# Fitting a nanobody to a HEPN domain

A surface that mixes hydrophobic side chains with charged ones poses a chemical problem: a binder must cover the first kind without stripping the second of water and leaving them unpaired. The site on this SAV-6107-like HEPN domain-containing protein, from unclassified Candidatus Rokubacteria, is such a surface, with aromatic and aliphatic groups set among glutamates and arginines.

Target sequence: MRDRLRVVDRSLKDATVTAISDDLRFQTAYEAALQLATIVLAAAGYRSTAQRGHHWVAFEALAEILGPDHREVADYLQQAKDKRHRSHYDAVGEIAESEVKELVVEVRKLKSTVLGWLRQRYPRLAP

Starting nanobody (VHH): QVQLQESGGGSVQAGGSLRLSCVASGSIGGVIIMDWYRQAPGKQRELVAGISRGGRTQYGDFVKGRFTISRDNAKNTVYLQMDSLKPEDTAVYYCAALVRLRDGRLRDYWGHGTQVTVSS

Computed backbone of the complex, before any changes:
């Protein structure tokens, strides 16, 4: 649990480094979001398999676990997933710096939500 | 214990249609996601379609509008309507579900698979 949170913190910091491309900054912030979803699923007792570990499942399950008030952030992360997919395979899908900054802000907010949720529901697992 | 049971597989000519069904039963607190995957011989298992409890869907890129996933939450059942079938769709189709058990834990369950064969 704590090791995953340290990776989240490092990824969010790395996503602010302007010396690298906005595409790589976006990818790095996106990985932090995926790690946060993984933390929630693991705390709720999910045992993932490689065959079913696709990102869509992670973000849909995130909303179901955290509750309906978090549907908007889950939908936003599904859109970020699609943007990441396009940037790997589609020359037209260039990532703007404003999209990087927005994703970093949203992932920081999600981190606060996840930590609060862990403290309330699974205090043993919270830092 | 949760079990997934597929039905509706079989053989069909190219251009034809099949409707797959999958029922989840057992000690279920709720079914979060139900999916269909497929695996042809020598290939990796790949997502065909998924549907969440709220009705949000995702499709594999190869589907291109030919398949439609739906679910009946009251019956814990998912359906895959497969139209305009091609020989390339020949595979074993597996139902999968992400289930919340009555004790609150989340678990993946897989069905045993149903064969779909599309002849030229």
């Amino acid at each position: 649990m704590r090791d995953r949170l340290r990776v989240v913190d490092r990824s969010l910091k790395d996503a602010t480094v302007t010396a690298i491309s906005d595409d790589l900054r976006f990818q790095t912030a996106y990985e932090a979001a995926l790690q946060l979803a993984t933390i929630v699923l693991a705390a709720a007792g999910y045992r993932s398999t490689a065959q079913r570990g696709h990102h869509w499942v992670a973000f849909e399950a995130l909303a179901e676990i955290l509750g309906p008030d978090h549907r908007e952030v889950a939908d936003y992360l599904q859109q970020a997933k699609d943007k990441r997919h396009r940037s790997h395979y589609d020359a037209v899908g260039e990532i703007a710096e404003s999209e990087v900054k927005e994703l970093v802000v949203e992932v920081r907010k999600l981190k606060s939500t996840v930590l609060g949720w862990l403290r309330q529901r699974y205090p043993r697992l919270a830092p | 214990q949760v079990q997934l049971q597929e039905s509706g597989g079989g053989s069909v000519q190219a251009g034809g249609s099949l409707r797959l069904s999958c029922v989840a039963s057992g000690s279920i607190g709720g079914v979060i996601i139900m999916d269909w995957y497929r695996q042809a011989p020598g290939k990796q298992r790949e997502l065909v379609a998924g549907i969440s409890r709220g009705g949000r869907t995702q499709y594999g890129d190869f589907v291109k509008g030919r398949f439609t996933i739906s679910r009946d939450n009251a019956k814990n059942t998912v359906y895959l309507q497969m139209d305009s079938l091609k020989p390339e769709d020949t595979a074993v189709y597996y139902c999968a579900a992400l289930v919340r058990l009555r004790d609150g834990r989340l678990r993946d369950y897989w069905g045993h698979g149903t064969q779909v064969t599309v002849s030229s």

Structures and binding outcomes alike are computed, not measured. Numbering runs sequentially along each chain, and residues belong to the nanobody unless marked as the target's. Each variant is built on and compared with the current lead, initially the starting design.

## 1. I33->Y + D108->V

Predicted binding is much weaker. In the current lead, I33 in CDR1 rests against target W56, V57 and E60, while D108 in CDR3 hydrogen-bonds to target Y46 and forms a salt bridge with target R52. The variant cannot be placed reliably, so its contacts offer no explanation.

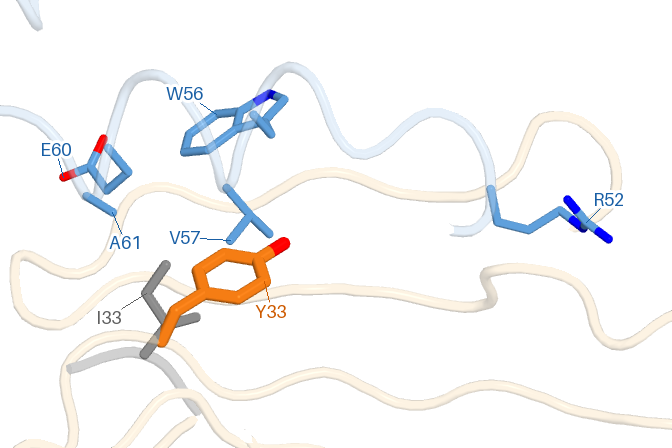
I33->Y, with the old side chain gray, the new one orange, and target residues including W56, V57 and E60 blue. Dashes in these pictures mark polar contacts in a single prediction; the text goes by what most predictions agree on, which may be fewer bonds.

## 2. I33->G + A97->L

This pair weakens predicted binding. Glycine gives up isoleucine's contacts with target W56, V57 and E60. In CDR3, L97 gains a backbone hydrogen bond to target R52, but this apparently cannot replace the lost hydrophobic cover.

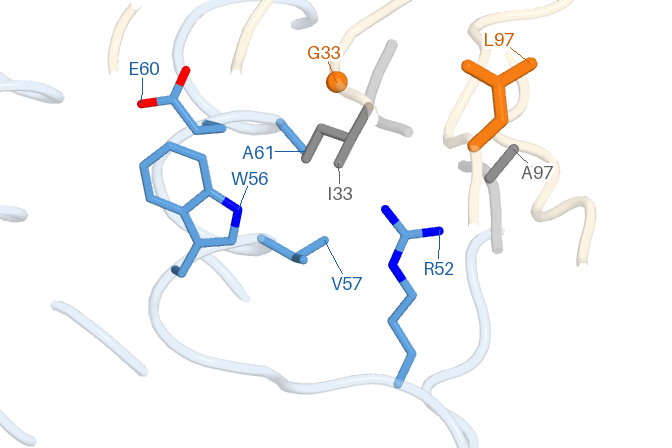
I33->G + A97->L with target R52, W56 and V57.

## 3. A96->E + G104->V

The variant is predicted to bind more weakly. A96 lies against target R52 and G104 grazes target A44, whereas neither new CDR3 residue keeps a stable contact. D35 and D108 also lose their salt bridges to target R52, suggesting that the arginine's surroundings are disturbed.

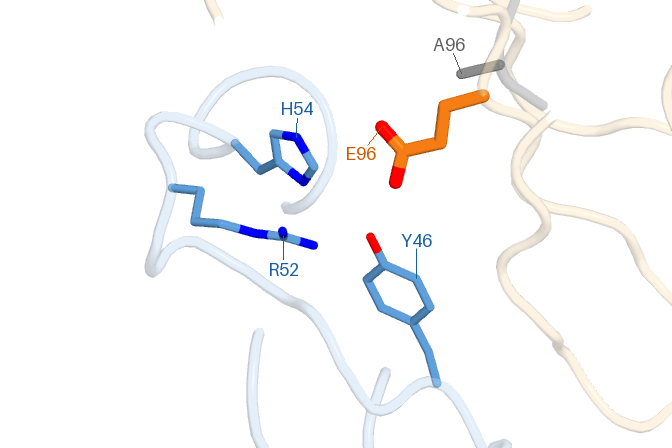
A96->E with target Y46, R52 and H54.

## 4. R100->S + L106->I

Predicted binding is essentially unchanged. In CDR3, serine drops R100's faint contacts with target E64 and I65. I106 preserves leucine's packing against target Y46 and I65 and adds a backbone hydrogen bond with target A44, so a similar aliphatic side chain seems acceptable. The current lead stays.

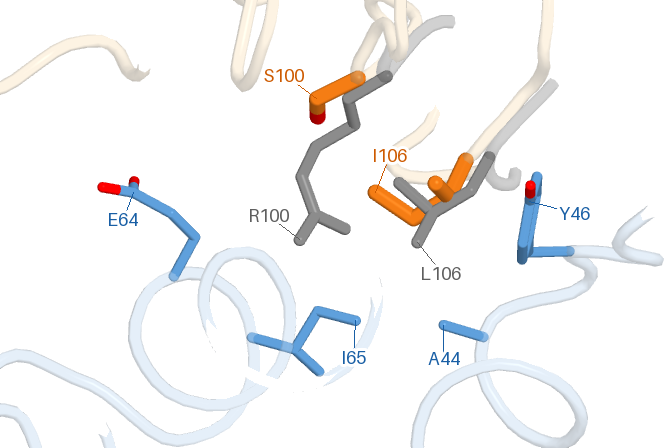
R100->S + L106->I with target A44, Y46, E64 and I65.

## 5. G50->R + D108->E

Modelled binding holds level, and neither swap is kept. In CDR2, R50 leans on target W56, which glycine hardly reaches. E108 keeps the negative charge but loses aspartate's contacts with target Y46 and R52. Gain and loss may cancel.

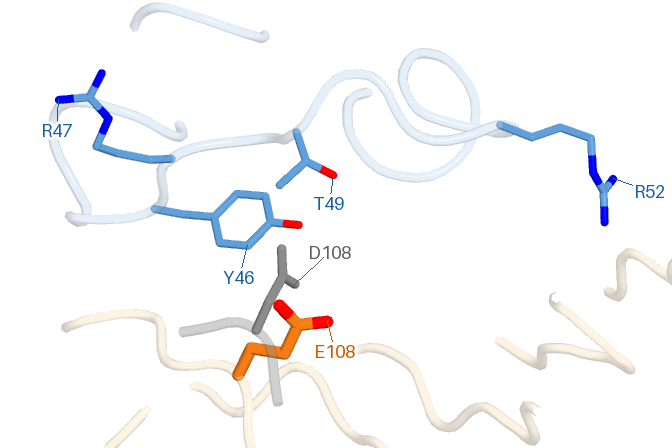
D108->E with target Y46 and R52.

## 6. S52->Y + R107->D

Predicted binding becomes far weaker. In CDR2, Y52 exchanges serine's marginal contacts with target W56 and E60 for a hydrogen bond to target E64. In CDR3, D107 loses arginine's hydrogen bond to the backbone of target G45. Either the ring's bulk or the charge reversal could be responsible.

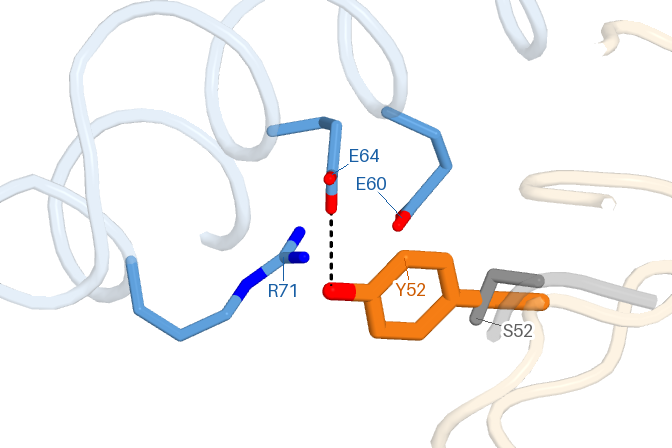
S52->Y with target E60, E64 and R71.

## 7. V31->A + D35->M

Predicted binding is stronger, and this variant becomes the current lead. Both swaps lie in CDR1, where position 31 has no lasting target contact before or after. M35 gives up a salt bridge to target R52 and only brushes target V57, while D103 gains a backbone hydrogen bond to target R121. Methionine may be cheaper to bury than aspartate, but the contacts do not clearly explain the gain or separate the swaps.

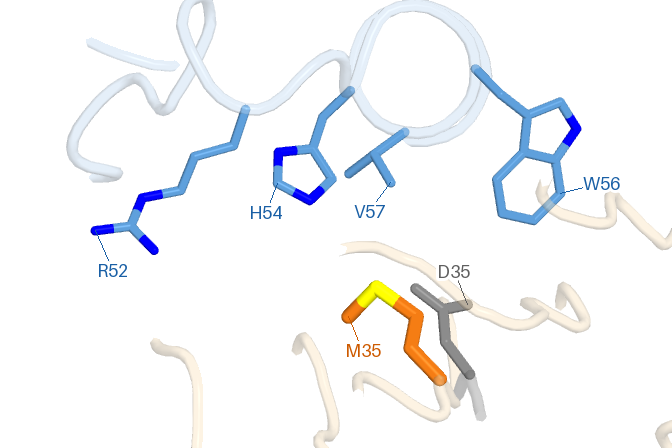
D35->M with target R52, W56 and V57.

## 8. I32->L + L106->P

Weaker predicted binding follows. In CDR1, L32 retains isoleucine's contact with target E64 but not with target A61. P106 still meets target Y46 but loses target I65 and the backbone hydrogen bond that the current lead makes with target A44. Proline's constrained backbone, which lacks an amide hydrogen, plausibly explains the missing bond.

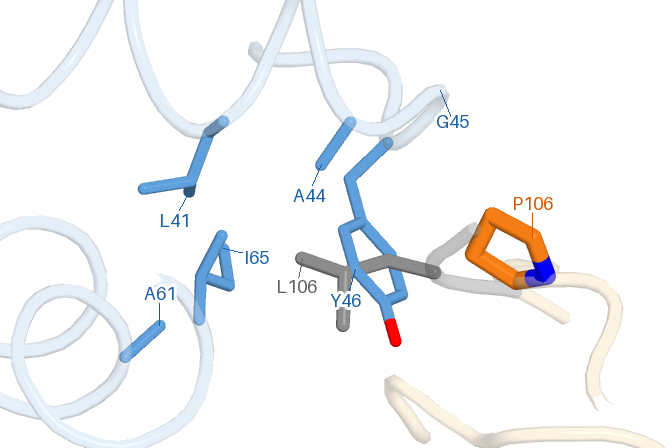
L106->P with target A44, Y46 and I65.

## 9. G50->V + L106->F

Binding is predicted to weaken. V50 makes fuller contact with target W56 than glycine does. F106 keeps the backbone bond to target A44 and the contact with target I65, but leaves target Y46, and D103 loses its bond to target R121. Extra hydrophobic bulk seems to fit poorly at one or both positions.

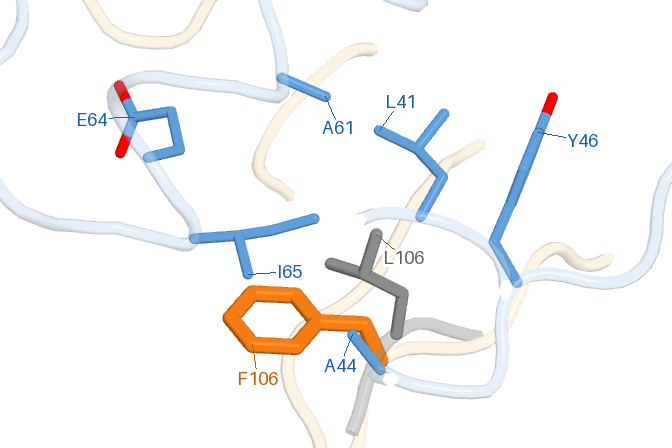
L106->F with target A44, Y46 and I65.

## 10. I51->L + R100->L

These swaps strengthen predicted binding, and both pass into the current lead. Position 51 in CDR2 only skims target W56 either way. R100 hydrogen-bonds to the backbone of target E64 and I65, but sits near the like-charged target R121. L100 instead lies against target E64, and L106 now reaches target L41. Relief of repulsion while retaining some packing is a plausible cause, although L51 may contribute.

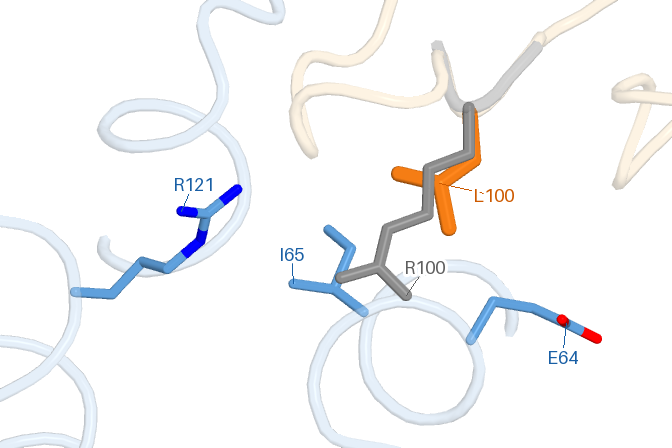
R100->L with target E64, I65 and R121.

## 11. S52->T + R53->Y

Little changes in predicted binding, so the current lead stands. T52 adds target E60 to serine's contact with target W56. Its CDR2 neighbour Y53 loses arginine's salt bridge to target E64 and finds no stable partner. That bridge may be dispensable, or threonine may compensate.

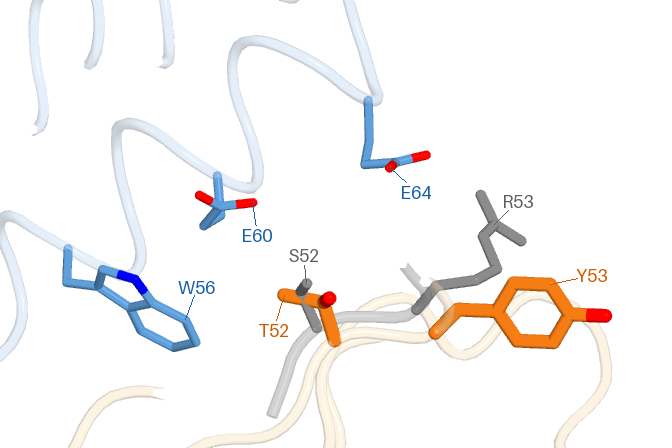
S52->T + R53->Y with target W56, E60 and E64.

## 12. R56->W + D103->W

The prediction is weaker binding. R56 in CDR2 forms a salt bridge with target E60, despite the nearby target R71, and D103 in CDR3 makes its backbone bond to target R121. Both interactions disappear. The tryptophans make only glancing contacts, position 56 with target W56 and position 103 with target R121 and Y122, probably too little to repay the loss.

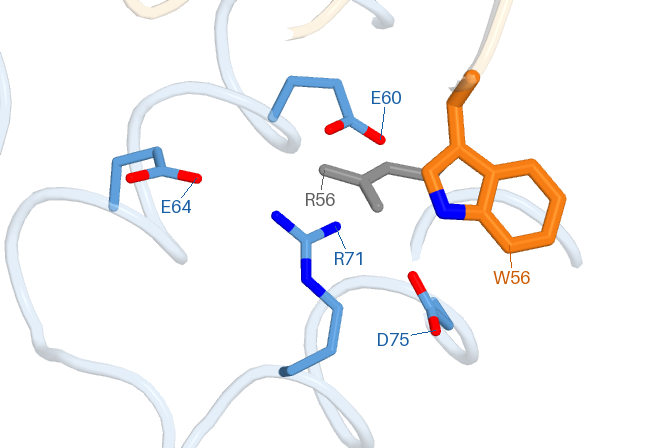
R56->W with target E60, E64 and R71.

## 13. G50->F + D108->A

Predicted binding weakens sharply. F50 spreads across target W56, V57 and E60, while I33 loses contact with target W56, suggesting competition for one patch. A108 still touches target Y46, as aspartate does, but carries no charge. Either change could be costly.

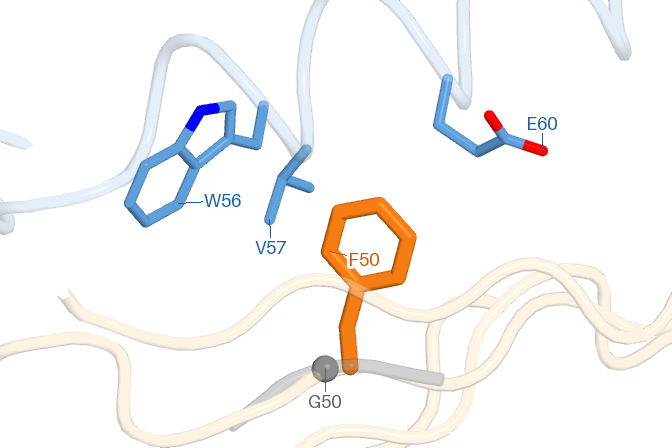
G50->F with target W56, V57 and E60.

## 14. R56->S + L106->F

This combination gives weaker modelled binding. Serine trades the salt bridge with target E60 for a hydrogen bond to target W56. F106 keeps all of leucine's partners and adds target A61. The lost bridge is a reasonable suspect, but both variants containing F106 fare worse, so the ring may share the blame.

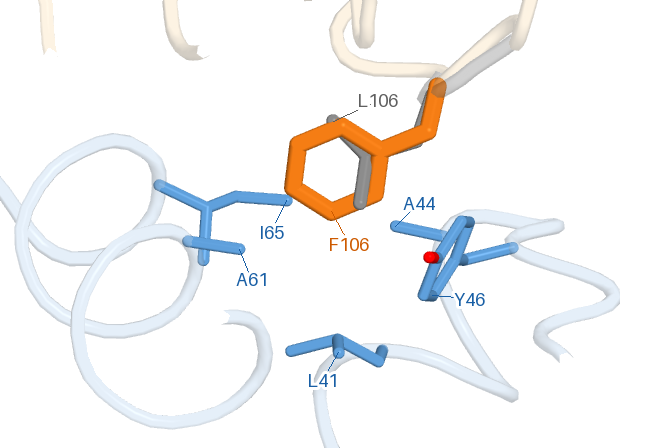
L106->F with target L41, Y46, A61 and I65.

## 15. G50->N + L51->M

Predicted binding is about the same, and the swaps are set aside. N50 settles against target W56, while M51, like leucine, scarcely reaches it. Framework D61 loses a hydrogen bond to target H85. Position 50 appears to tolerate a polar side chain without clear benefit.

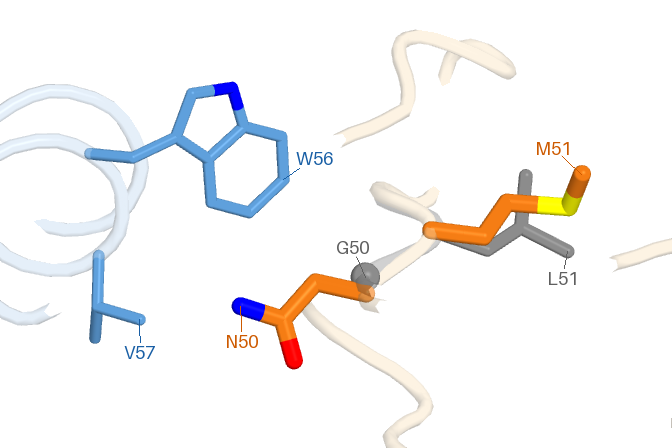
G50->N + L51->M with target W56 and V57.

## 16. I32->L + D108->Y

Much weaker binding is predicted. L32 again loses target A61, while Y108 maintains aspartate's contact with target Y46. These modest changes do not explain so large a drop. However, every variant lacking an acid at position 108 fares far worse, which suggests that the charge matters even without a salt bridge to the target.

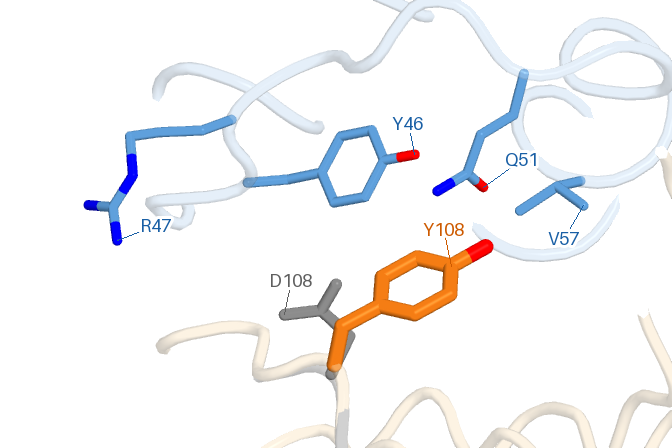
D108->Y with target Y46, R47 and Q51.

## The resulting design

The best design is variant 10, which carries V31->A + D35->M + I51->L + R100->L. Its predicted binding is much stronger than that of the starting nanobody, and its interface is modelled with confidence.

Final sequence: QVQLQESGGGSVQAGGSLRLSCVASGSIGGAIIMMWYRQAPGKQRELVAGLSRGGRTQYGDFVKGRFTISRDNAKNTVYLQMDSLKPEDTAVYYCAALVLLRDGRLRDYWGHGTQVTVSS

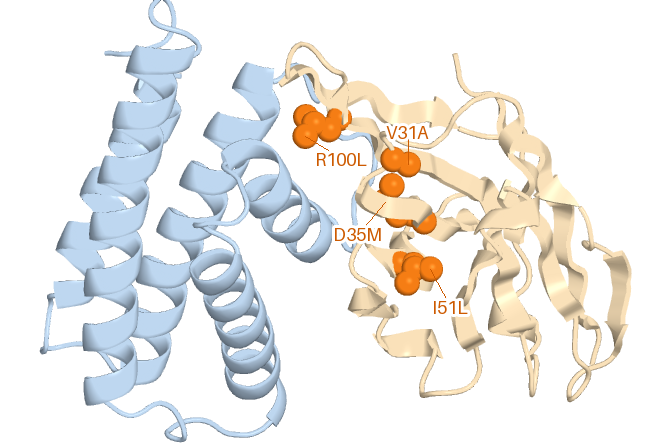
The final complex, with the target pale blue, the nanobody pale orange and side chains that differ from the start as orange spheres.

## What this target wants

The predictions favor aliphatic side chains on two patches. I32 and I33 cover the target helix from W56 to E64, with L100 also meeting target E64. L98 and L106 gather around target Y46, and L106 extends to target L41 and I65 while bonding to the backbone of target A44. Around these patches, S52 and Q58 contact target W56, and framework E46 and L47 engage target R52.

Charge is favored selectively: arginine at 56 to pair with target E60, and an acid at 108, but uncharged methionine at 35 and leucine at 100.

The predictions discourage leucine at 32, glycine or tyrosine at 33, valine or phenylalanine at 50, proline or phenylalanine at 106, and the pair S52->Y + R107->D. Because every swap comes with a partner, each single-position preference remains an inference.